A helical minibinder against an acyloxyacyl hydrolase

The surface that this binder covers on its target, an acyloxyacyl hydrolase from Ignavibacteriota, is a stretch of beta strands bordered by loops. Its middle is largely hydrophobic, while its edges offer polar and charged groups. The binder, a small protein of 83 residues, lays its first helix across this surface. All structures and outcomes described here are computed, and they express the predicted quality of the interface without support from any experiment.

Target sequence: MLTDSFAQQVQYGVRTGINDNHKKDLDLSVYEIYLHTVPPLYSTDNILDDLNISLEMALGVVHDKTKSSLLFSMGPTLRLINYENIVSVSTGLKPSLMTNHIFNDFDFGGTFNFKSHIALTISPNKQINLGYRFEHISNAGLYEKNPGVNFHYVEVVYVL

Starting binder sequence: DDEIADKQYDYFMDFAFQMLGSIIVLIVLMAITNKVVDEVFPGASKKARKKLKSKIYKKLIKLVKKLQKKFLKDYLKKLKALQ

The predicted pose of the binder on its target:
């Protein structure tokens, strides 16, 4: 039996981000393409109205001036607040893999890391979402080093 | 100094996102439980399935709370070591 096309409705987007200025000598940038599956993985009938769980998959590049890494991640996204489908707040957690964890002035500690994010999205129409995303990347102590790093992104999503 | 303040910020951010991540895991595991119980026990009454889900939810909450307590203890230990 084939899955209903509603379960495979897809939003896809691009985002670009830079590390926060907390670490003055660190100059990392990220570019990602990503997609979300729609409808959500879970709808709750409890007090948390509009809570939707969806899956995000992302492929991108993180780089400094001379070194780069591919970056693949996949994980759930929760919509926490949704005002009229115009403004929303979401959060998510994505296990991630990277091809190179060592950069000129920063070491992620290993190739496997967790990405955690909070995002604000504005939907000027039903086909376009614009967003800001704050993301923390760390390996949660799986490796000897776990310095952690934060990124600020801008996003554009096209809703199919 | 600046180095100590940078470490305090890093430890807090790691702790904050560990707490957030644990809540996300809890919600996802509860969603999976809801779906699996309905699919494994379709012949059981709705009341019986709800009771089983509730028992599993309580165990998941207890496990996540234990993990969150560990994250808090680790964070406080790191802060104390900076002093």

Near the beginning of the helix, binder Y9 hydrogen-bonds to target D20 and rests against H22, while binder D10 hydrogen-bonds to H22 and forms a salt bridge with K23. Binder D14 hydrogen-bonds to target H136 and S138. Beside it, binder M13 lies on target F134, and binder F17 covers S116, F134 and H136. The binder's L20, I24, I27 and V28 then cross the hydrophobic middle of the site, and its A31 and N34 meet target Y42 in a loop. Each trial makes two changes to the parent, the best design so far, and is judged against it.

Trial 1 changes A to V at position 31 and N to S at position 34, and predicted affinity stays about the same. Both original residues lie against target Y42. The larger V31 instead reaches target S43, L48 and I53, while the shorter S34 only grazes D45. New hydrophobic contact may offset the contact given up at Y42. The parent is kept.

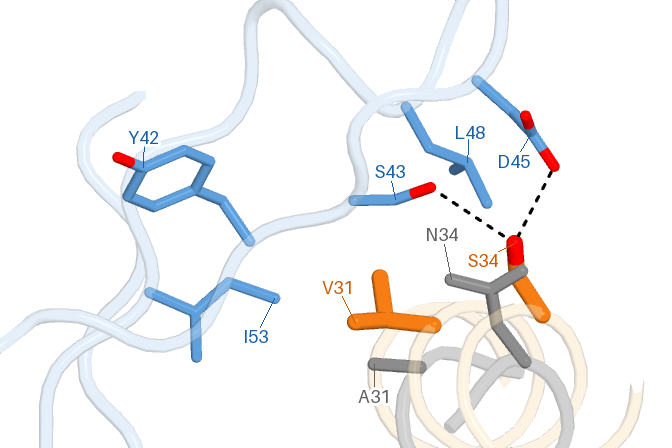
A to V at position 31 and N to S at position 34, with old side chains in gray, new ones in orange, and target Y42, S43, D45, L48 and I53 in blue. Here and below, any dashes link polar atoms that lie close in one sampled model; the discussion ignores those that don't recur across predictions.

Trial 2 changes D to S at position 14 and F to Y at position 17. The result is a large predicted loss, and the binder can no longer be placed with confidence. Serine may be too short to bridge target H136 and S138 as aspartate does, and tyrosine adds a hydroxyl that needs room and a partner near target S116, F134 and H136. Either change could be responsible.

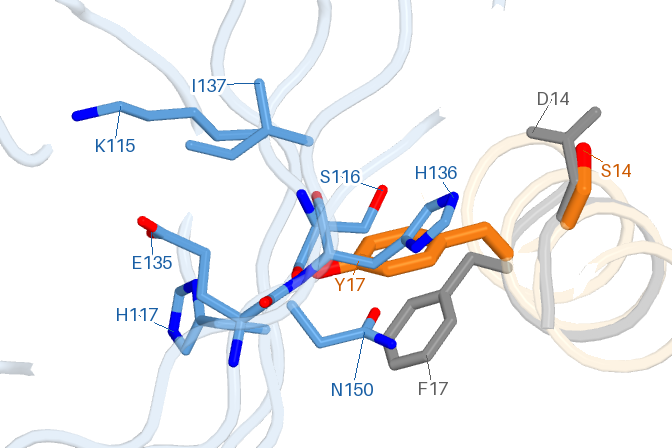
D to S at position 14 and F to Y at position 17, overlaid on the parent's pose near target S116, H136 and N150.

In trial 3, D to E at position 10 and A to E at position 31 make a far poorer predicted binder, with no reliable pose. E10 keeps the negative charge, but its extra methylene may misalign it with target H22 and K23. E31 puts a charge beside target Y42, at a position that has so far held only small nonpolar side chains.

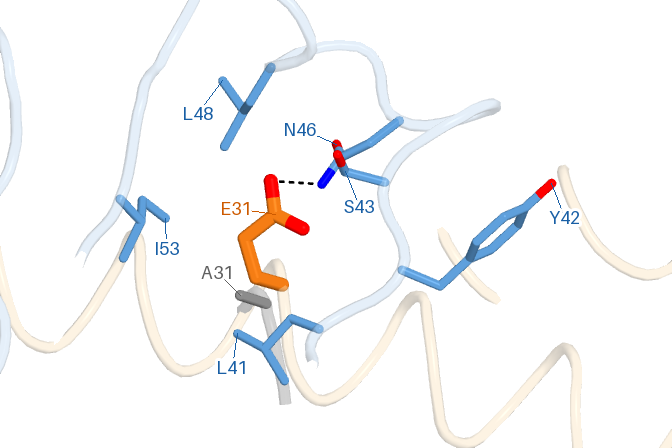
A to E at position 31, with target Y42, S43, L48 and I53.

Trial 4 combines D to R at position 10 with I to V at position 24, and the modelled interaction gets weaker. R10 gives up the bonds to target H22 and K23 and merely brushes P147 and G148, as might be expected of a positive side chain near a lysine. V24, one carbon smaller than isoleucine, keeps target L78 and G92 but loses T91 and L93. Elsewhere, binder I27 gains contact with target L51, and binder K35 hydrogen-bonds to the backbone of target P40, but these additions appear not to compensate.

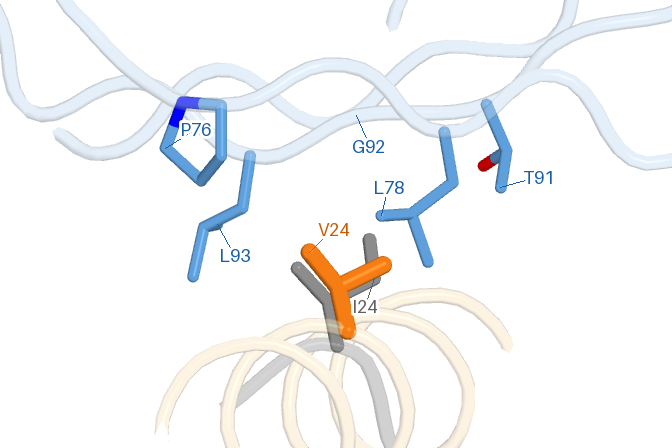
I to V at position 24, with target P76, L78, T91, G92 and L93.

Trial 5 changes A to V at position 5 and F to V at position 17. Predicted affinity decreases sharply, and the binder's placement becomes uncertain. A5 has no steady contact with the target, so position 17 is the likelier cause. A short, branched valine cannot cover target S116, F134 and H136 as a broad ring does, and valine is also less comfortable in a helix than either residue it replaces.

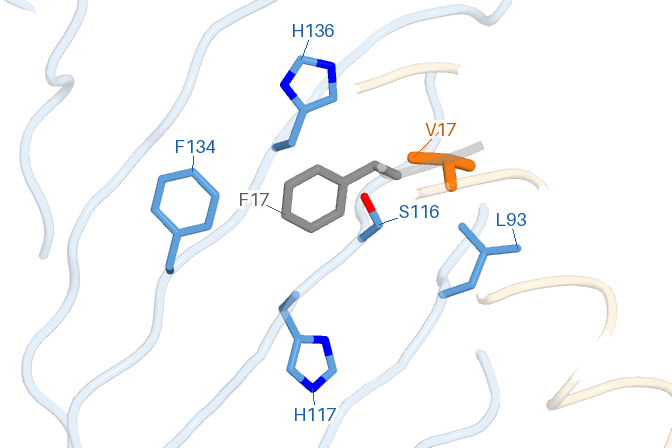
F to V at position 17, with target L93, S116, F134 and H136.

With D to Q at position 6 and L to N at position 20, trial 6 gives a large predicted loss and no dependable pose. In the parent, D6 only skims target H22, whereas L20 rests on target I118. Asparagine is close to leucine in size, but burying its amide against a hydrocarbon side chain would cost hydrogen bonds to water, which is a plausible reason for the loss.

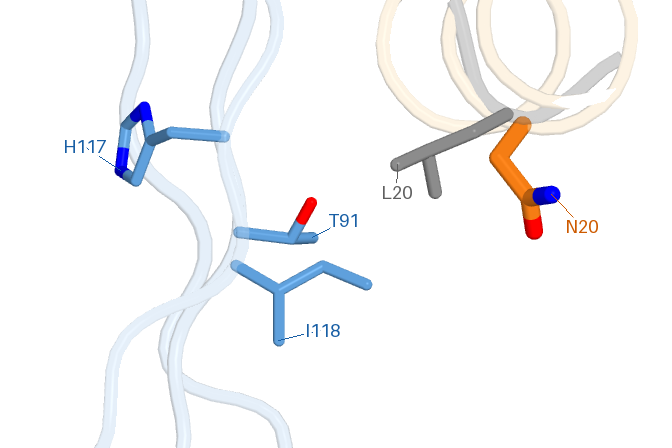
L to N at position 20, overlaid on the parent's pose beside target T91, H117 and I118.

Trial 7 changes Y to R at position 9 and D to K at position 10, and the modelled interaction gets much weaker. The original pair engages target D20, H22 and K23, while the variant finds no convincing position on the target. It lacks the ring that lies on H22, and the acid that pairs with K23 is now a base that would probably repel it.

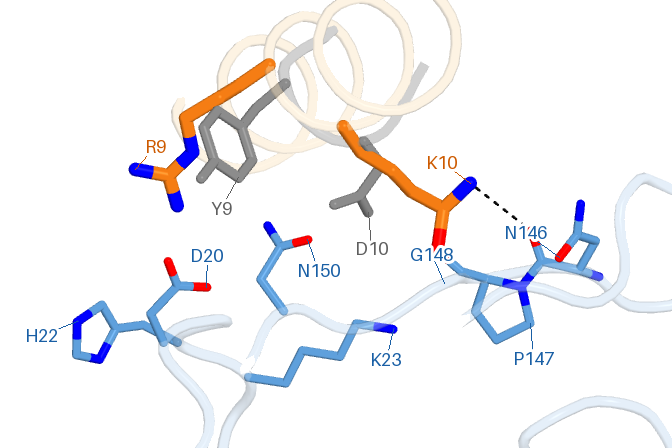
Y to R at position 9 and D to K at position 10, with target D20, H22 and K23.

Trial 8 pairs D to F at position 10 with L to T at position 20, producing a much poorer predicted binder whose pose is unresolved. Phenylalanine can supply neither the hydrogen bond to target H22 nor the salt bridge to K23. Threonine offers target I118 less nonpolar surface than leucine does. The two effects cannot be separated.

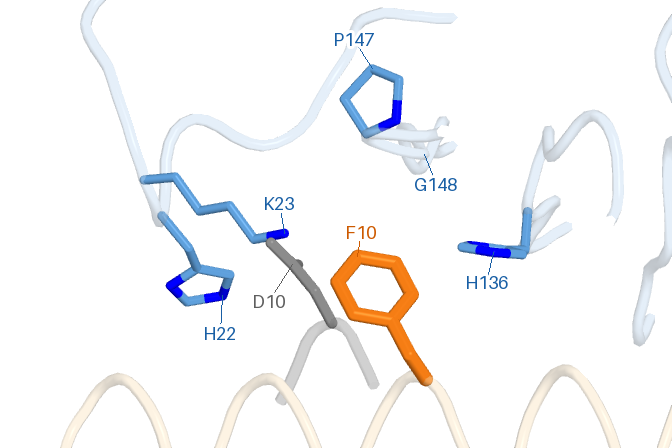
D to F at position 10, with target H22, K23, H136, P147 and G148.

Trial 9 changes Q to M at position 8 and D to N at position 14, and predicted affinity increases. Position 8 makes no steady target contact before or after. N14 keeps the hydrogen bond to target H136 and trades the one to S138 for bonds to the backbone of N146 and P147, while binder Q18 settles against target A140. Unlike a carboxylate, an amide can donate hydrogen bonds to backbone carbonyls, which may explain its fit to this loop, although a contribution from M8 is not excluded. Both changes are carried forward in the new parent.

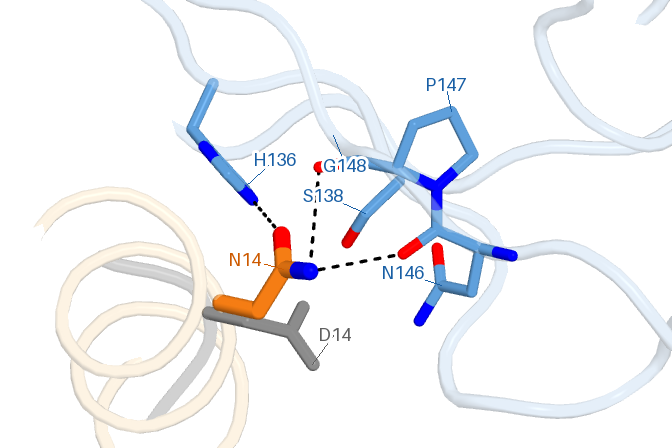
D to N at position 14, with target H136, S138, N146, P147 and G148.

In trial 10, D to E at position 6 and L to A at position 20 bring a large predicted loss, leaving no trustworthy pose. In this parent, D6 lies against target H22, and L20 makes only light contact with target T91 and I118. Such modest contacts do not explain the size of the loss well. Leucine may help shield the hydrophobic surface or support the binder's own fold.

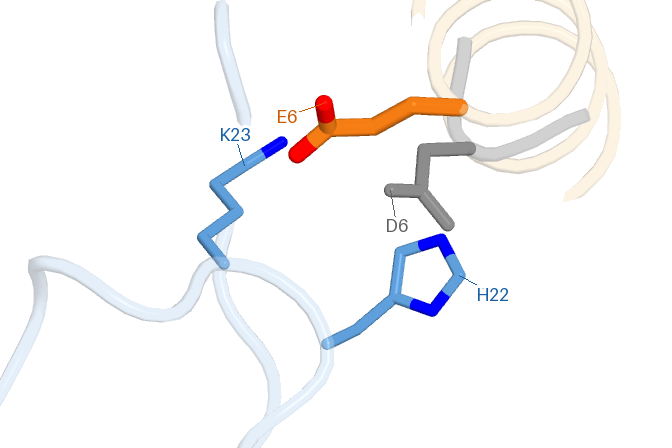
D to E at position 6, with target H22 and K23.

Trial 11 changes N to M at position 14 and A to V at position 31. The modelled interaction gets far weaker, and the binder has no clear placement. The parent's A31 touches target Y42 and makes a backbone hydrogen bond to it, but valine is tolerated there in trial 1. Suspicion therefore falls on methionine, which cannot reproduce the hydrogen bonds of N14 to target H136, N146 and P147.

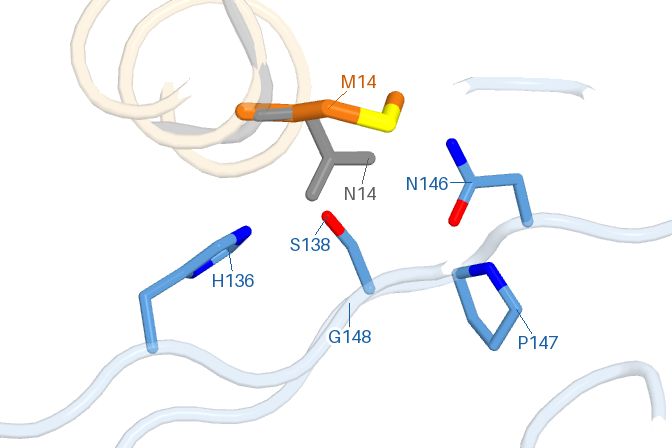
N to M at position 14, overlaid on the parent's pose among target H136, S138, N146 and P147.

Trial 12 combines N to D at position 14 with K to R at position 35, and predicted affinity decreases. D14 returns to target H136 and S138, giving up the loop backbone, and binder Q18 leaves target A140. Position 35 stays at the fringe, grazing target P40 and L41 as lysine and P40 and Y42 as arginine. A new hydrogen bond from binder Y57 to target N46 does not appear to make up for the losses around position 14.

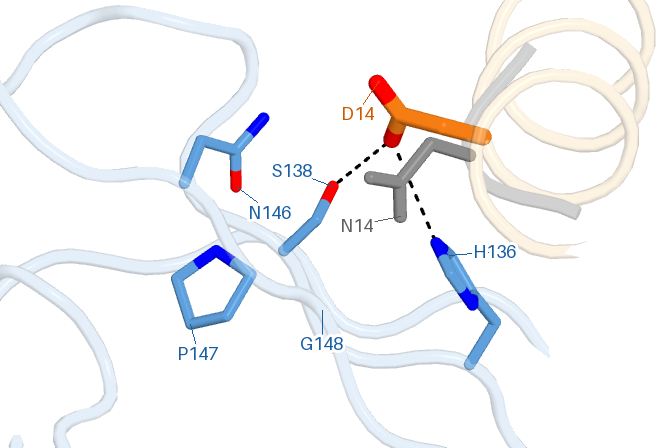
N to D at position 14, with target H136, S138, N146, P147 and G148.

Trial 13 changes N to D at position 14 and I to V at position 27, giving a poorer predicted binder. V27 still rests on target L78, but D14 bonds only to target H136. The contacts of binder D6 with target H22 and of binder Q18 with target A140 also disappear. A second loss with a different accompanying change strengthens the inference that the amide at position 14 matters.

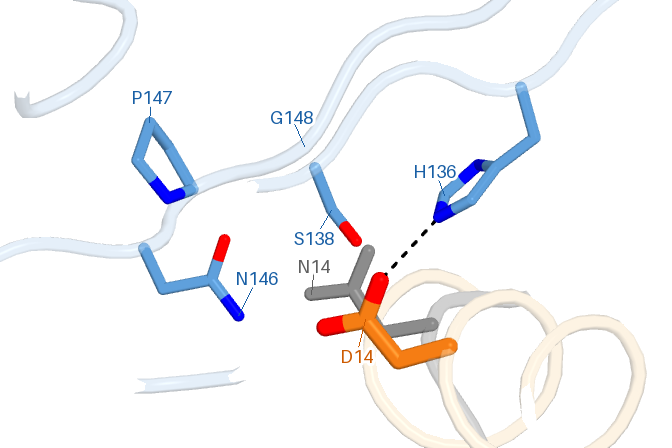
N to D at position 14, shown beside target H136, S138 and the loop from N146 to G148.

With D to Q at position 10 and F to L at position 17, trial 14 yields a large predicted loss and no settled pose. The parent's D10 lies against target H22 and hydrogen-bonds to it, an arrangement that the longer, neutral glutamine may not preserve. Leucine is hydrophobic but lacks the flat face that F17 presents to target S116, F134 and H136, so shape may count here as well as hydrophobicity.

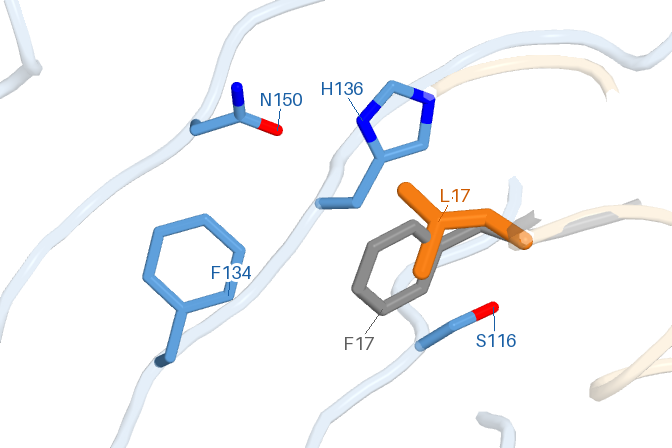
F to L at position 17, overlaid on the parent's pose with target S116, F134, H136 and N150.

Trial 15 changes D to E at position 2 and D to N at position 38, and the modelled interaction gets stronger. Neither residue at position 2 has a steady target contact. D38 has none either, but N38 hydrogen-bonds to target D45. Replacing an acid with an amide probably turns a repulsion between like charges into a useful contact, though the trial does not isolate this change. The variant becomes the parent, with both changes retained.

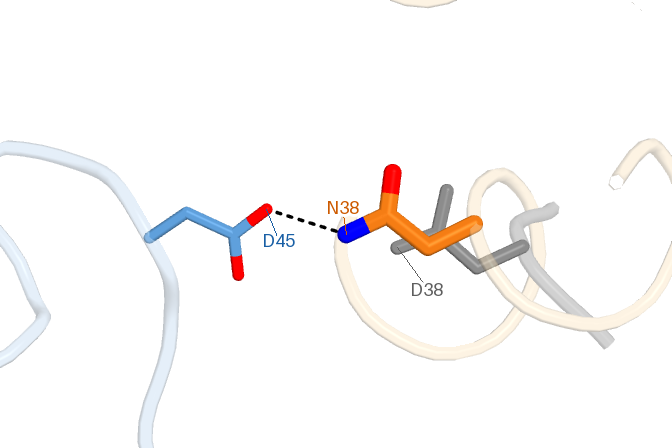
D to N at position 38, with target D45.

Trial 16 changes N to D at position 14 and A to S at position 44, and predicted affinity decreases greatly. D14 bonds to target H136 and S138 but loses the backbone of N146, and binder Q18 again parts from target A140. Position 44, in a binder loop, has no steady target contact in either form. The direction agrees with trials 12 and 13, but the contacts do not explain why this loss is larger.

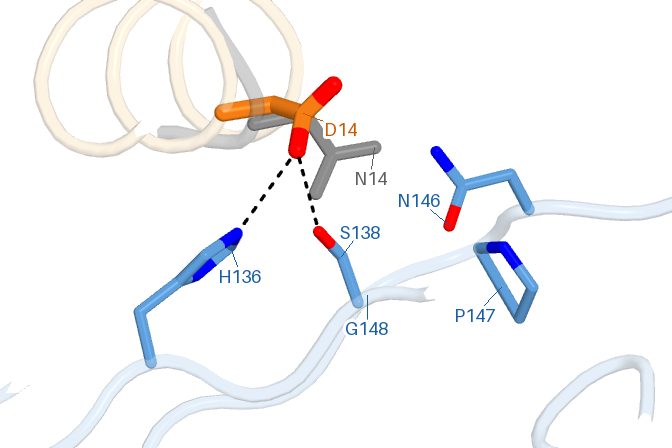
N to D at position 14, among target H136, S138, N146, P147 and G148.

The best design overall comes from trial 15 and is a far better predicted binder than the starting design, with a confidently modelled interface. It carries D to E at position 2, Q to M at position 8, D to N at position 14 and D to N at position 38.

Final binder sequence: DEEIADKMYDYFMNFAFQMLGSIIVLIVLMAITNKVVNEVFPGASKKARKKLKSKIYKKLIKLVKKLQKKFLKDYLKKLKALQ

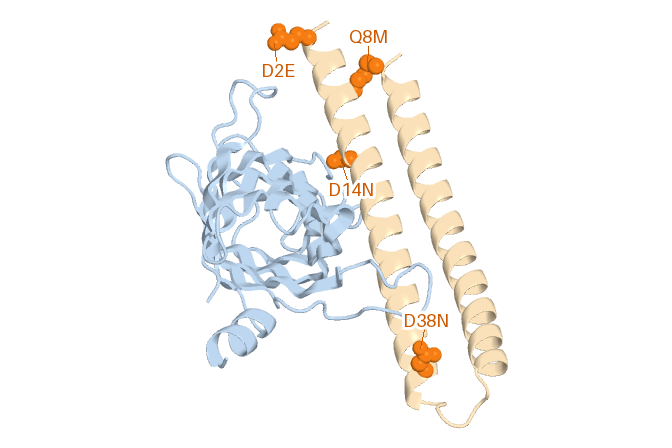
The whole final complex, with the target in pale blue, the binder in pale orange and the side chains that differ from the start as orange spheres.

Against this target, the predictions favor a helix with a hydrophobic middle and well-matched polar groups toward each end. In the middle, binder M13 and F17 cover the patch around target F134, and binder I24, I27 and V28 supply branched nonpolar side chains for the strands around target P76, L78 and L93. At one end, binder Y9 lays a ring on target H22, and the short acid D10 engages H22 and K23. Asparagine is favored over aspartate at binder position 14, where it links target H136 to the backbone of N146 while binder Q18 rests on target A140. It also appears to suit position 38, facing target D45 at the other end.

Because the changes come in pairs, what to avoid at any one position remains an inference. The predictions argue against replacing binder F17, even with tyrosine or leucine, against smaller or polar residues in place of L20, and against longer, positive or nonpolar residues in place of D10. Serine and methionine at position 14 also accompany large predicted losses. Positions 31 and 34 tolerate valine and serine together, but a charge at position 31 is suspect.